Mutations in a minibinder against a DinB-like protein

The binder covers a surface of the DinB-like domain-containing protein from Mucilaginibacter hurinus that combines hydrophobic side chains with a basic rim. In the 87-residue starting design, helices 2 and 3 lie on the hydrophobic part, and the acidic loop between them reaches the rim. All structures and effects described here are model-based predictions, untested by experiment.

Target: MMAQVNFFARDLPVICVMKLDQSTLLRQLYAEVQNITDSIRQVTAQHSSILNTAPAPDSWSIIQVIKHLNTYNKYYVPVVKLKLQHSTAIAQNPTTFKPGLLGDYFVKMMQPAHNGQVKTRYKAAARHLPVGLENTEKELQAFYDGQQDLLNLLQAAGNHDLNRVTVPTSIATLIRIKTADALRFLVAHQQRHLLQIQRAVTQLAGNNSLVSVAISESKQINFTY

Starting design: QEEEAIRRLFERFLDRLGKFKNTLSARDLFRLFQDFIRLILQISGFDDGDDDGDPPEDDDEEAIANFANFLKNFDEDTADDFFDDLV

Here is the predicted structure of the unmutated complex.
């Protein structure tokens, strides 16, 4: 029976499993959280008069984007913290992290292209647009508190083997991903929205970005060791 | 209701993987996986804001190879293990 074609065997000439040094990954995530936080502090201080202004119809204002980011920190920081507290999986020196299938797919969905551009692929359902112009100070404070909690969490995560600790995703709690992939996703999601904030500033104020965006892209990070 | 719909999508995806694992290319199986994820995201309302994500390109050879490696260890009898084993 030579007529049956085995496409599966022909499409796997090289098995490529992405592996990361865990301590290097956590340090990179920590630095990027600091960069995102500093960038948002700088933008919101320099452009305070436009934070509540939508840059286009059906687009989020800067503070609505920040409120959206806060919903992710409010979910993932406590969930990851709880899972780490209950884990007995101690990190080895060194620990190699192997991204999970779903986790890495979600991270790649968030990451900008290697040229820093973001394509709009999904249109939001009208379900929870942030509302409340009076909430600017509250949302900014919640963001800075959440970012500090995230920084503390990234330091504590270094004591655990993050291949063996999982969290339910906020997307669908039935779906679980590795803790380090959830942290990678959270940071990539913040990077994506920082670019959105910079576009909003350009549209509303006509200014060049006054902050540098350090994009940690998995495609540009050499994951083969 | 949302959780039940996701469970039905997951069961359908696992059935199609089991049925076609040995006859479709890794690239075509990866496209089935991408379609499964797209449908989950639609049901879950993940895309409630503009610019909330782009799917990876369907000719990403690293993603295809990672998916094919996952399939080598796939157990069709364990739906719950699929969710737990994807991490």
């Amino acid at each position: 029976m030579m007529a049956q074609v085995n496409f599966f065997a022909r499409d796997l000439p090289v098995i490529c499993v992405m592996k990361l040094d865990q301590s290097t990954l956590l340090r990179q995530l920590y630095a990027e959280v600091q960069n995102i936080t500093d960038s948002i502090r700088q933008v919101t201080a320099q452009h305070s008069s436009i934070l509540n202004t939508a840059p286009a119809p059906d687009s989020w204002s800067i503070i609505q984007v920040i409120k959206h980011l806060n919903t992710y920190n409010k979910y993932y920081v406590p969930v990851v913290k709880l899972k780490l507290q209950h884990s007995t999986a101690i990190a080895q020196n060194p620990t190699t992290f192997k991204p999970g299938l779903l986790g890495d797919y979600f991270v790649k969905m968030m990451q900008p292209a290697h040229n820093g551009q973001v394509k709009t692929r999904y249109k939001a359902a009208a379900r929870h647009l942030p509302v409340g112009l009076e909430n600017t100070e509250k949302e900014l404070q919640a963001f800075y508190d959440g970012q500090q909690d995230l920084l503390n969490l990234l330091q504590a995560a270094g004591n655990h083997d993050l291949n063996r600790v999982t969290v339910p995703t906020s997307i669908a709690t039935l779906i679980r991903i590795k803790t380090a992939d959830a942290l990678r996703f959270l940071v990539a999601h913040q990077q994506r929205h920082l670019l959105q904030i910079q576009r909003a500033v350009t549209q509303l104020a006509g200014n060049n970005s006054l902050v540098s965006v350090a994009i940690s892209e998995s495609k540009q990070i050499n994951f083969t060791y | 209701q949302e959780e039940e719909a996701i469970r039905r999508l997951f069961e359908r995806f696992l059935d199609r993987l089991g049925k076609f694992k040995n006859t479709l290319s890794a690239r075509d199986l990866f496209r089935l996986f991408q379609d499964f994820i797209r449908l989950i995201l639609q049901i879950s309302g993940f895309d409630d804001g503009d610019d909330d994500g782009d799917p990876p390109e369907d000719d990403d050879e690293e993603a295809i190879a990672n998916f094919a490696n996952f399939l080598k260890n796939f157990d069709e009898d364990t739906a719950d293990d699929f969710f737990d084993d994807l991490v």

The first mutant, Leu71→Lys + Lys72→Leu, leaves predicted binding essentially unchanged. Helix 3 gives up the packing of Leu71 on target Phe8, while the new Leu72 only grazes target Asp11. The binder shifts and its Glu57 pairs with target Lys119, which may compensate. The starting design is retained.

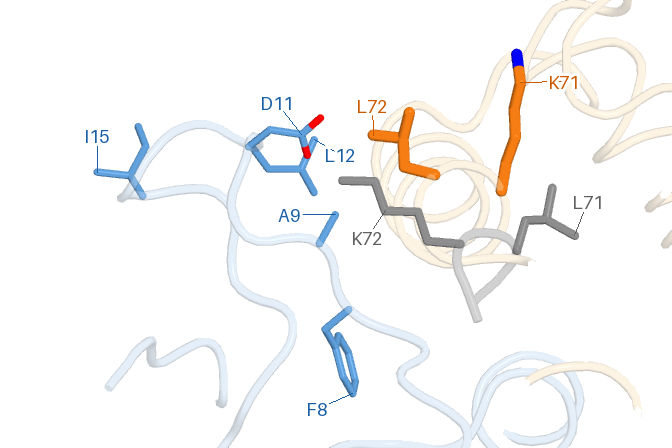
Leu71→Lys + Lys72→Leu near target Phe8 and Asp11, with old side chains gray, new ones orange and target residues blue. In every panel, a dashed line is a polar contact in that particular model; a bond that most other predictions lack is treated as absent in the text.

Asp48→Leu + Asp50→Thr gives a large predicted loss. These loop aspartates made only light contact, Asp48 with target Trp60, His68 and Ala124, and Asp50 with target Gln196. The mutant cannot be placed reliably, perhaps because the loop needs negative charge beside the basic rim.

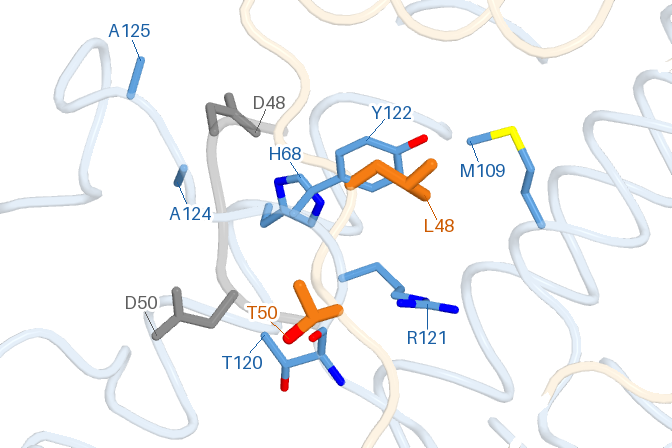
Asp48→Leu + Asp50→Thr, overlaid on the earlier pose, with target His68, Tyr122 and Ala124.

With Thr23→Met + Ser25→Asn, predicted binding is weaker. Thr23 brushed target Phe7, and Ser25 brushed target Phe8 and Asp11. The mutant's position is uncertain, and such marginal contacts do not explain the loss.

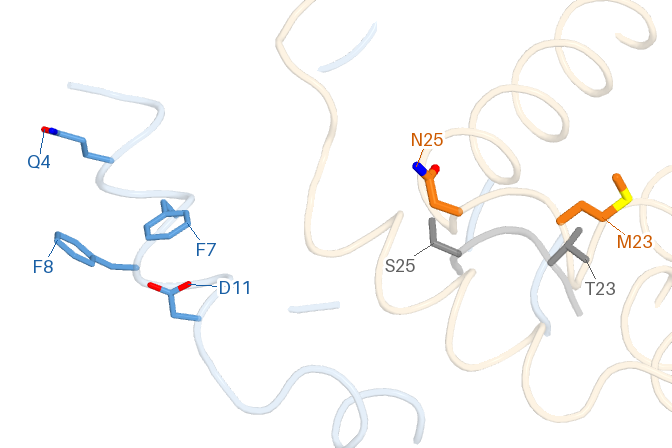
Thr23→Met + Ser25→Asn near target Phe7, Phe8 and Asp11.

Phe46→Val + Asp50→Phe produces a large predicted loss. Phe46 packed on target Met110 and Ile171, and valine may be too short to reach them. The loop also loses its charge near target Gln196. No dependable pose emerges, and either mutation could be responsible.

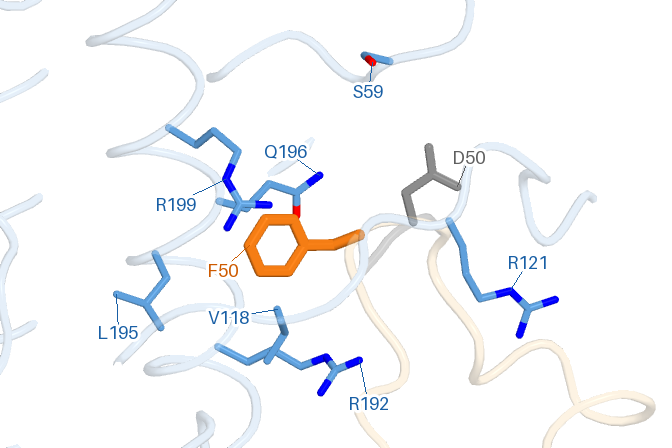
Asp50→Phe with target Arg192, Gln196 and Arg199.

For Gly53→Val + Pro56→Val, predicted binding is much stronger. Gly53 only skimmed target Arg121, and Pro56 had no lasting contact. Now Val53 packs on target Met110, and Val56 on target Tyr105, Lys108 and Met109, so the valines plausibly give the polar loop hydrophobic anchors. In the shifted pose, binder Gln34 hydrogen-bonds to target Tyr105, although binder Ile37 leaves target Leu102. This becomes the best design so far.

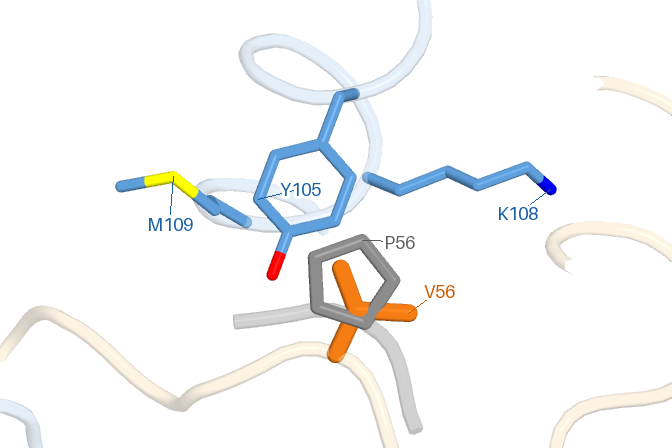
Pro56→Val with target Tyr105, Lys108 and Met109.

Asp47→Leu + Asp85→Asn brings a large predicted loss. Asp47 sat loosely near target His68, Ala124 and Arg127, whereas Leu47 packs on target Tyr122. Position 85 has no steady contact in either form. The binder moves and loses the hydrogen bond from its Gln34 to target Tyr105, along with other helix 2 contacts, which may outweigh the new packing.

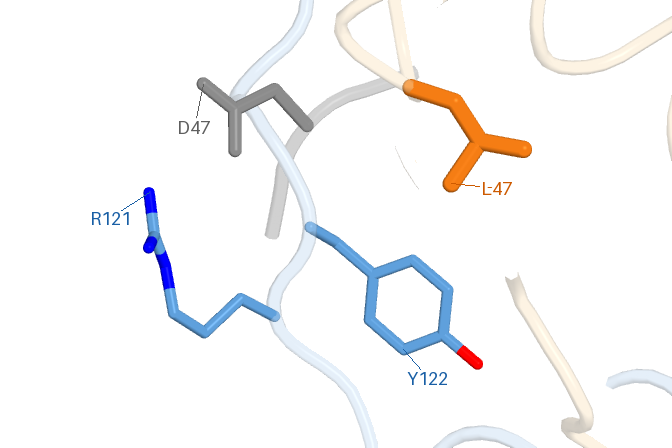
Asp47→Leu with target Arg121 and Tyr122, the old binder overlaid on the new pose.

Ile40→Leu + Phe70→Trp + Asp85→Asn yields a predicted gain. Position 40 in helix 2 still packs on target Ile175, and position 70 in helix 3 on target Leu101, possibly with a better fit. Asn85 makes no steady contact. As the pose shifts, binder Asp51 and Asp60 form salt bridges with target Arg192 and Lys108 respectively, while binder Glu57 loses its bridge to target Lys119. No single mutation can be credited, and all three are carried forward.

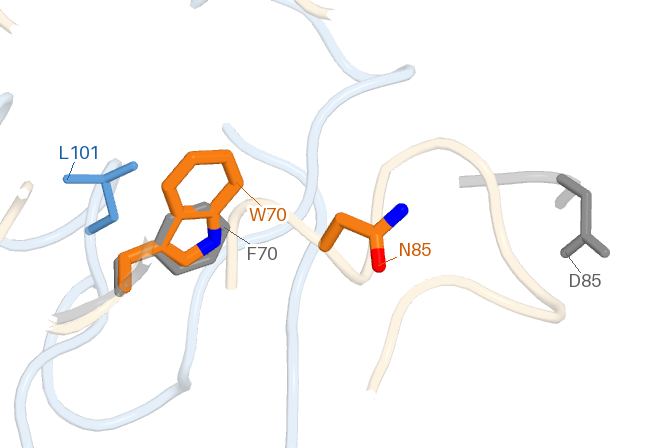
Phe70→Trp + Asp85→Asn with target Leu101, the old binder overlaid on the new pose.

Predicted binding is much weaker with Phe30→Arg + Trp70→His + Asp81→His. Phe30 rested on target Tyr105 and Trp70 on target Leu101, while Asp81 had no stable partner. The mutant has no reliable placement, probably because charged or polar side chains suit this hydrophobic patch poorly.

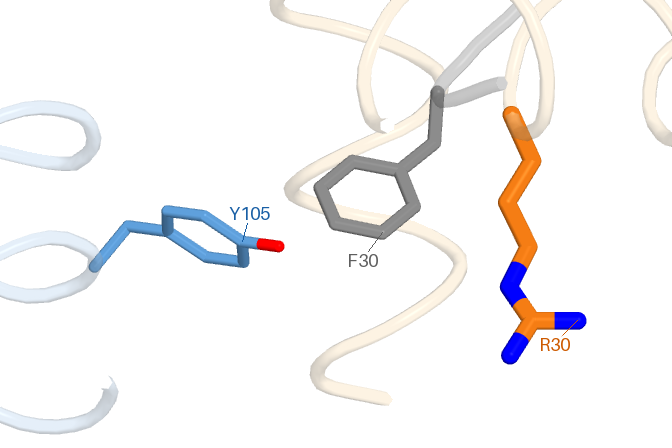
Phe30→Arg with target Tyr105.

Glu2→Leu + Ile37→Met makes no clear difference to predicted binding. Leu2 gains a contact with target Leu174, and Met37 adds target Leu102 to the Tyr105 and Phe106 that isoleucine already reached. However, the pose shifts, binder Glu3 and Arg7 leave target Leu174, and binder Gln34 loses its hydrogen bond. These changes appear to cancel, and neither mutation is kept.

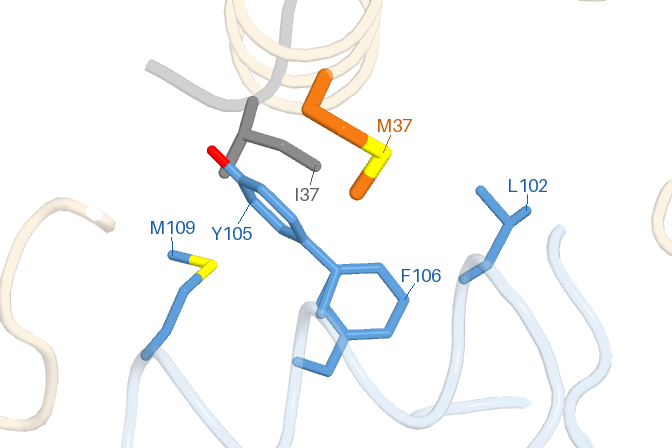
Ile37→Met with target Leu102, Tyr105 and Phe106.

Glu62→Arg + Ile64→Trp results in a large predicted loss. Glu62, in helix 3, packed on target Met18 and paired with target Lys108. Arginine does neither and may be repelled by the lysine, while position 64 remains without steady contact. The binder shifts, gaining loop salt bridges to target Arg192 but losing the packing of its Phe30 and Phe33 on target Tyr105 and Leu101 respectively.

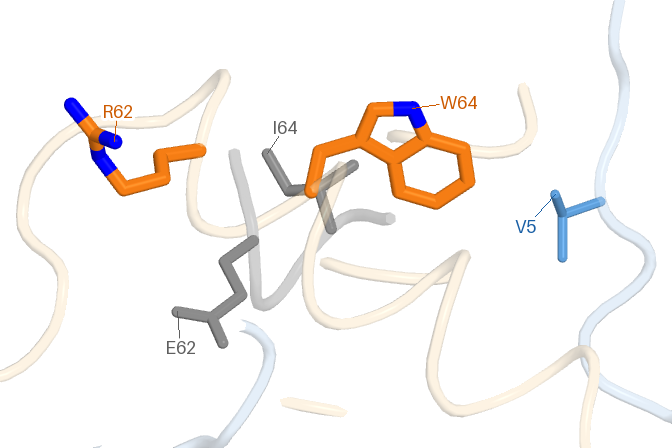
Glu62→Arg + Ile64→Trp with target Val5, the old binder overlaid on the new pose.

With Asp51→Glu + Pro55→Leu, predicted binding is stronger. Glu51 keeps the contact with target Gln196 and the salt bridge to target Arg199, but not the bridge to target Arg192. Pro55 only packed on target Thr120. Leu55 also reaches target Tyr122 and forms a backbone hydrogen bond with Thr120, plausibly because leucine has the amide hydrogen that proline lacks. The backbones of binder Leu41 and Phe46 gain hydrogen bonds to target Tyr122, although binder Val53 leaves target Met110. Both mutations join the best design so far.

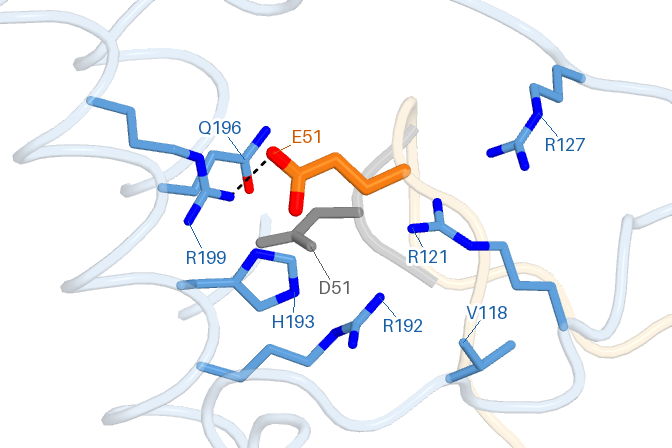
Asp51→Glu with target Arg192, Gln196 and Arg199.

A large predicted loss follows Phe36→His + Asp50→Ser + Ala65→Ile. Asp50 lay against target Ser59 and Trp60, hydrogen-bonding to the Trp60 backbone and to target Gln196. Serine holds none of these contacts, and positions 36 and 65 lose their faint contacts with target Leu102 and Ile15 respectively. The binder moves, and its Leu41 and Phe46 lose their bonds to target Tyr122. Losses with threonine, phenylalanine and serine suggest that Asp50 matters, though it was never changed alone.

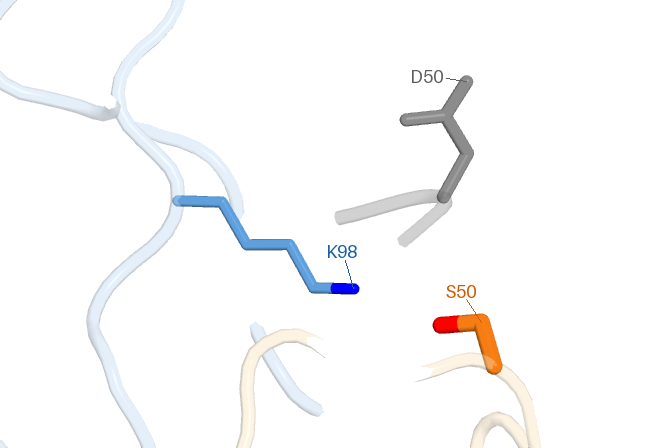
Asp50→Ser with target Lys98, the old binder overlaid on the new pose.

Gln34→Trp + Asp47→Met makes predicted binding much weaker. Gln34 both packed on and hydrogen-bonded to target Tyr105, and Asp47 packed on target Ala124. With no trustworthy pose, the cause is uncertain. Tryptophan may crowd the tyrosine, and methionine, like leucine earlier, removes a loop charge.

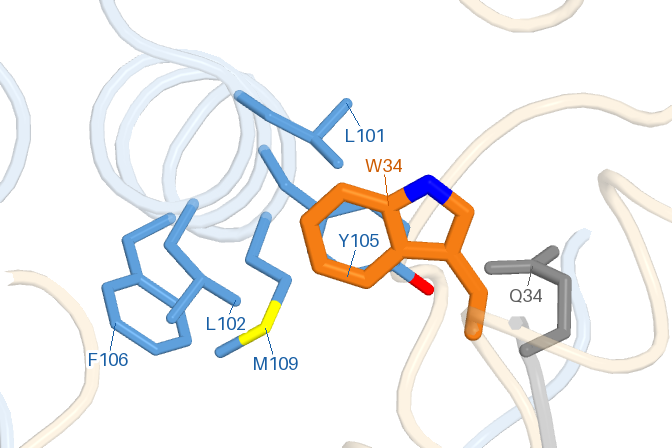
Gln34→Trp, overlaid on the earlier pose, with target Leu102, Tyr105 and Phe106.

Gln34→Arg + Leu40→Gln gives a large predicted loss, and the mutant cannot be positioned with confidence. Arginine, like tryptophan, may be too large to reproduce the fit of Gln34 against target Tyr105. Glutamine at position 40 is probably a poor partner for target Ile175, on which both isoleucine and leucine packed.

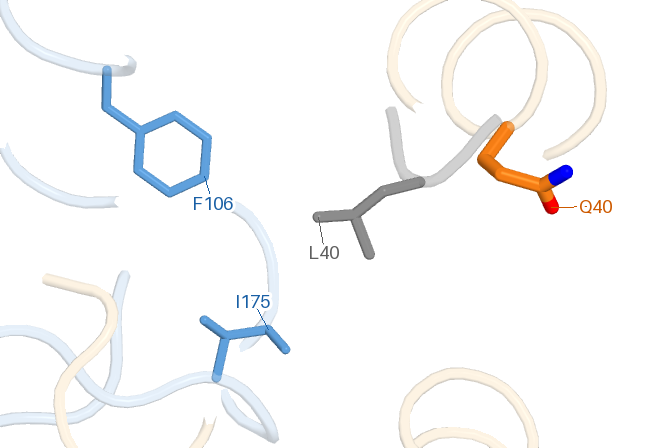
Leu40→Gln with target Phe106 and Ile175.

For Leu55→Phe + Phe83→Pro, predicted binding is much weaker. Phe55 keeps the backbone bond to target Thr120 and packs on target Tyr105 and Tyr122. Pro83 grazes target Leu102, where phenylalanine had no steady contact. Elsewhere, binder Phe46, Asp47 and Gly49 lose interactions with target Tyr122, Ala124 and Arg127 respectively, while other contacts form. This exchange does not readily explain so large a loss, and proline may disturb the binder's own fold.

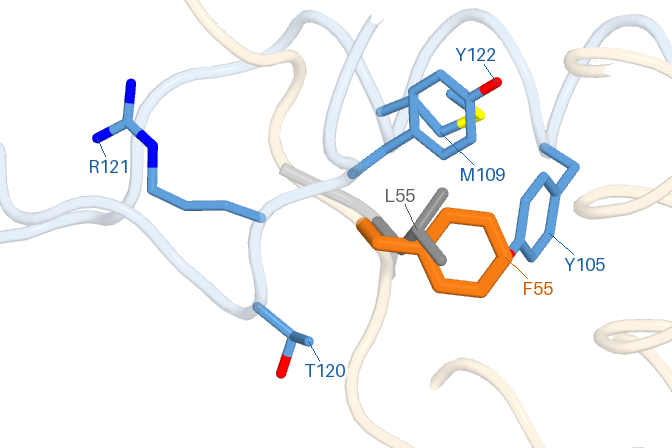
Leu55→Phe with target Tyr105, Thr120 and Tyr122.

The best design overall carries Ile40→Leu + Asp51→Glu + Gly53→Val + Pro55→Leu + Pro56→Val + Phe70→Trp + Asp85→Asn. Its predicted binding is much stronger than that of the starting design, and its interface is modelled with confidence.

Final design: QEEEAIRRLFERFLDRLGKFKNTLSARDLFRLFQDFIRLLLQISGFDDGDEDVDLVEDDDEEAIANFANWLKNFDEDTADDFFDNLV

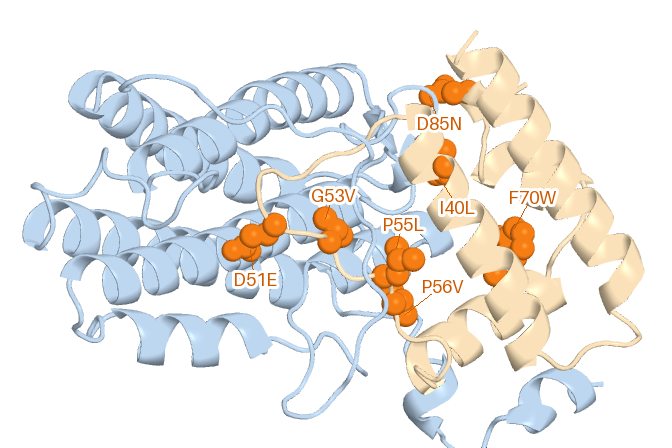
The final complex, with the target pale blue, the binder pale orange and side chains that differ from the start as orange spheres.

On the hydrophobic patch around target Leu101, Leu102 and Tyr105, the predictions favor aromatic side chains at binder positions 30, 33, 67 and 70, with an aliphatic one at 37 and glutamine at 34. They also favor binder Leu40 against target Ile175, and binder Leu41 and Phe46 against target Tyr122. Further along the binder's loop, Val53, Leu55 and Val56 combine modest hydrophobic side chains with backbone hydrogen bonds to target Tyr122, Thr120 and Tyr105 respectively.

At the rim, the predictions favor acidic residues. In the final model, binder Asp48 engages target His68, His189, His193 and Arg192, binder Asp50 bonds to target Trp60 and Gln196, and binder Glu51 and Glu62 pair with target Arg199 and Lys108 respectively. Because mutations were always combined, individual roles remain inferences. The predictions argue against removing the aspartates at 47, 48 and 50, enlarging position 34, placing polar side chains on the hydrophobic patch, or setting a positive charge opposite target Lys108.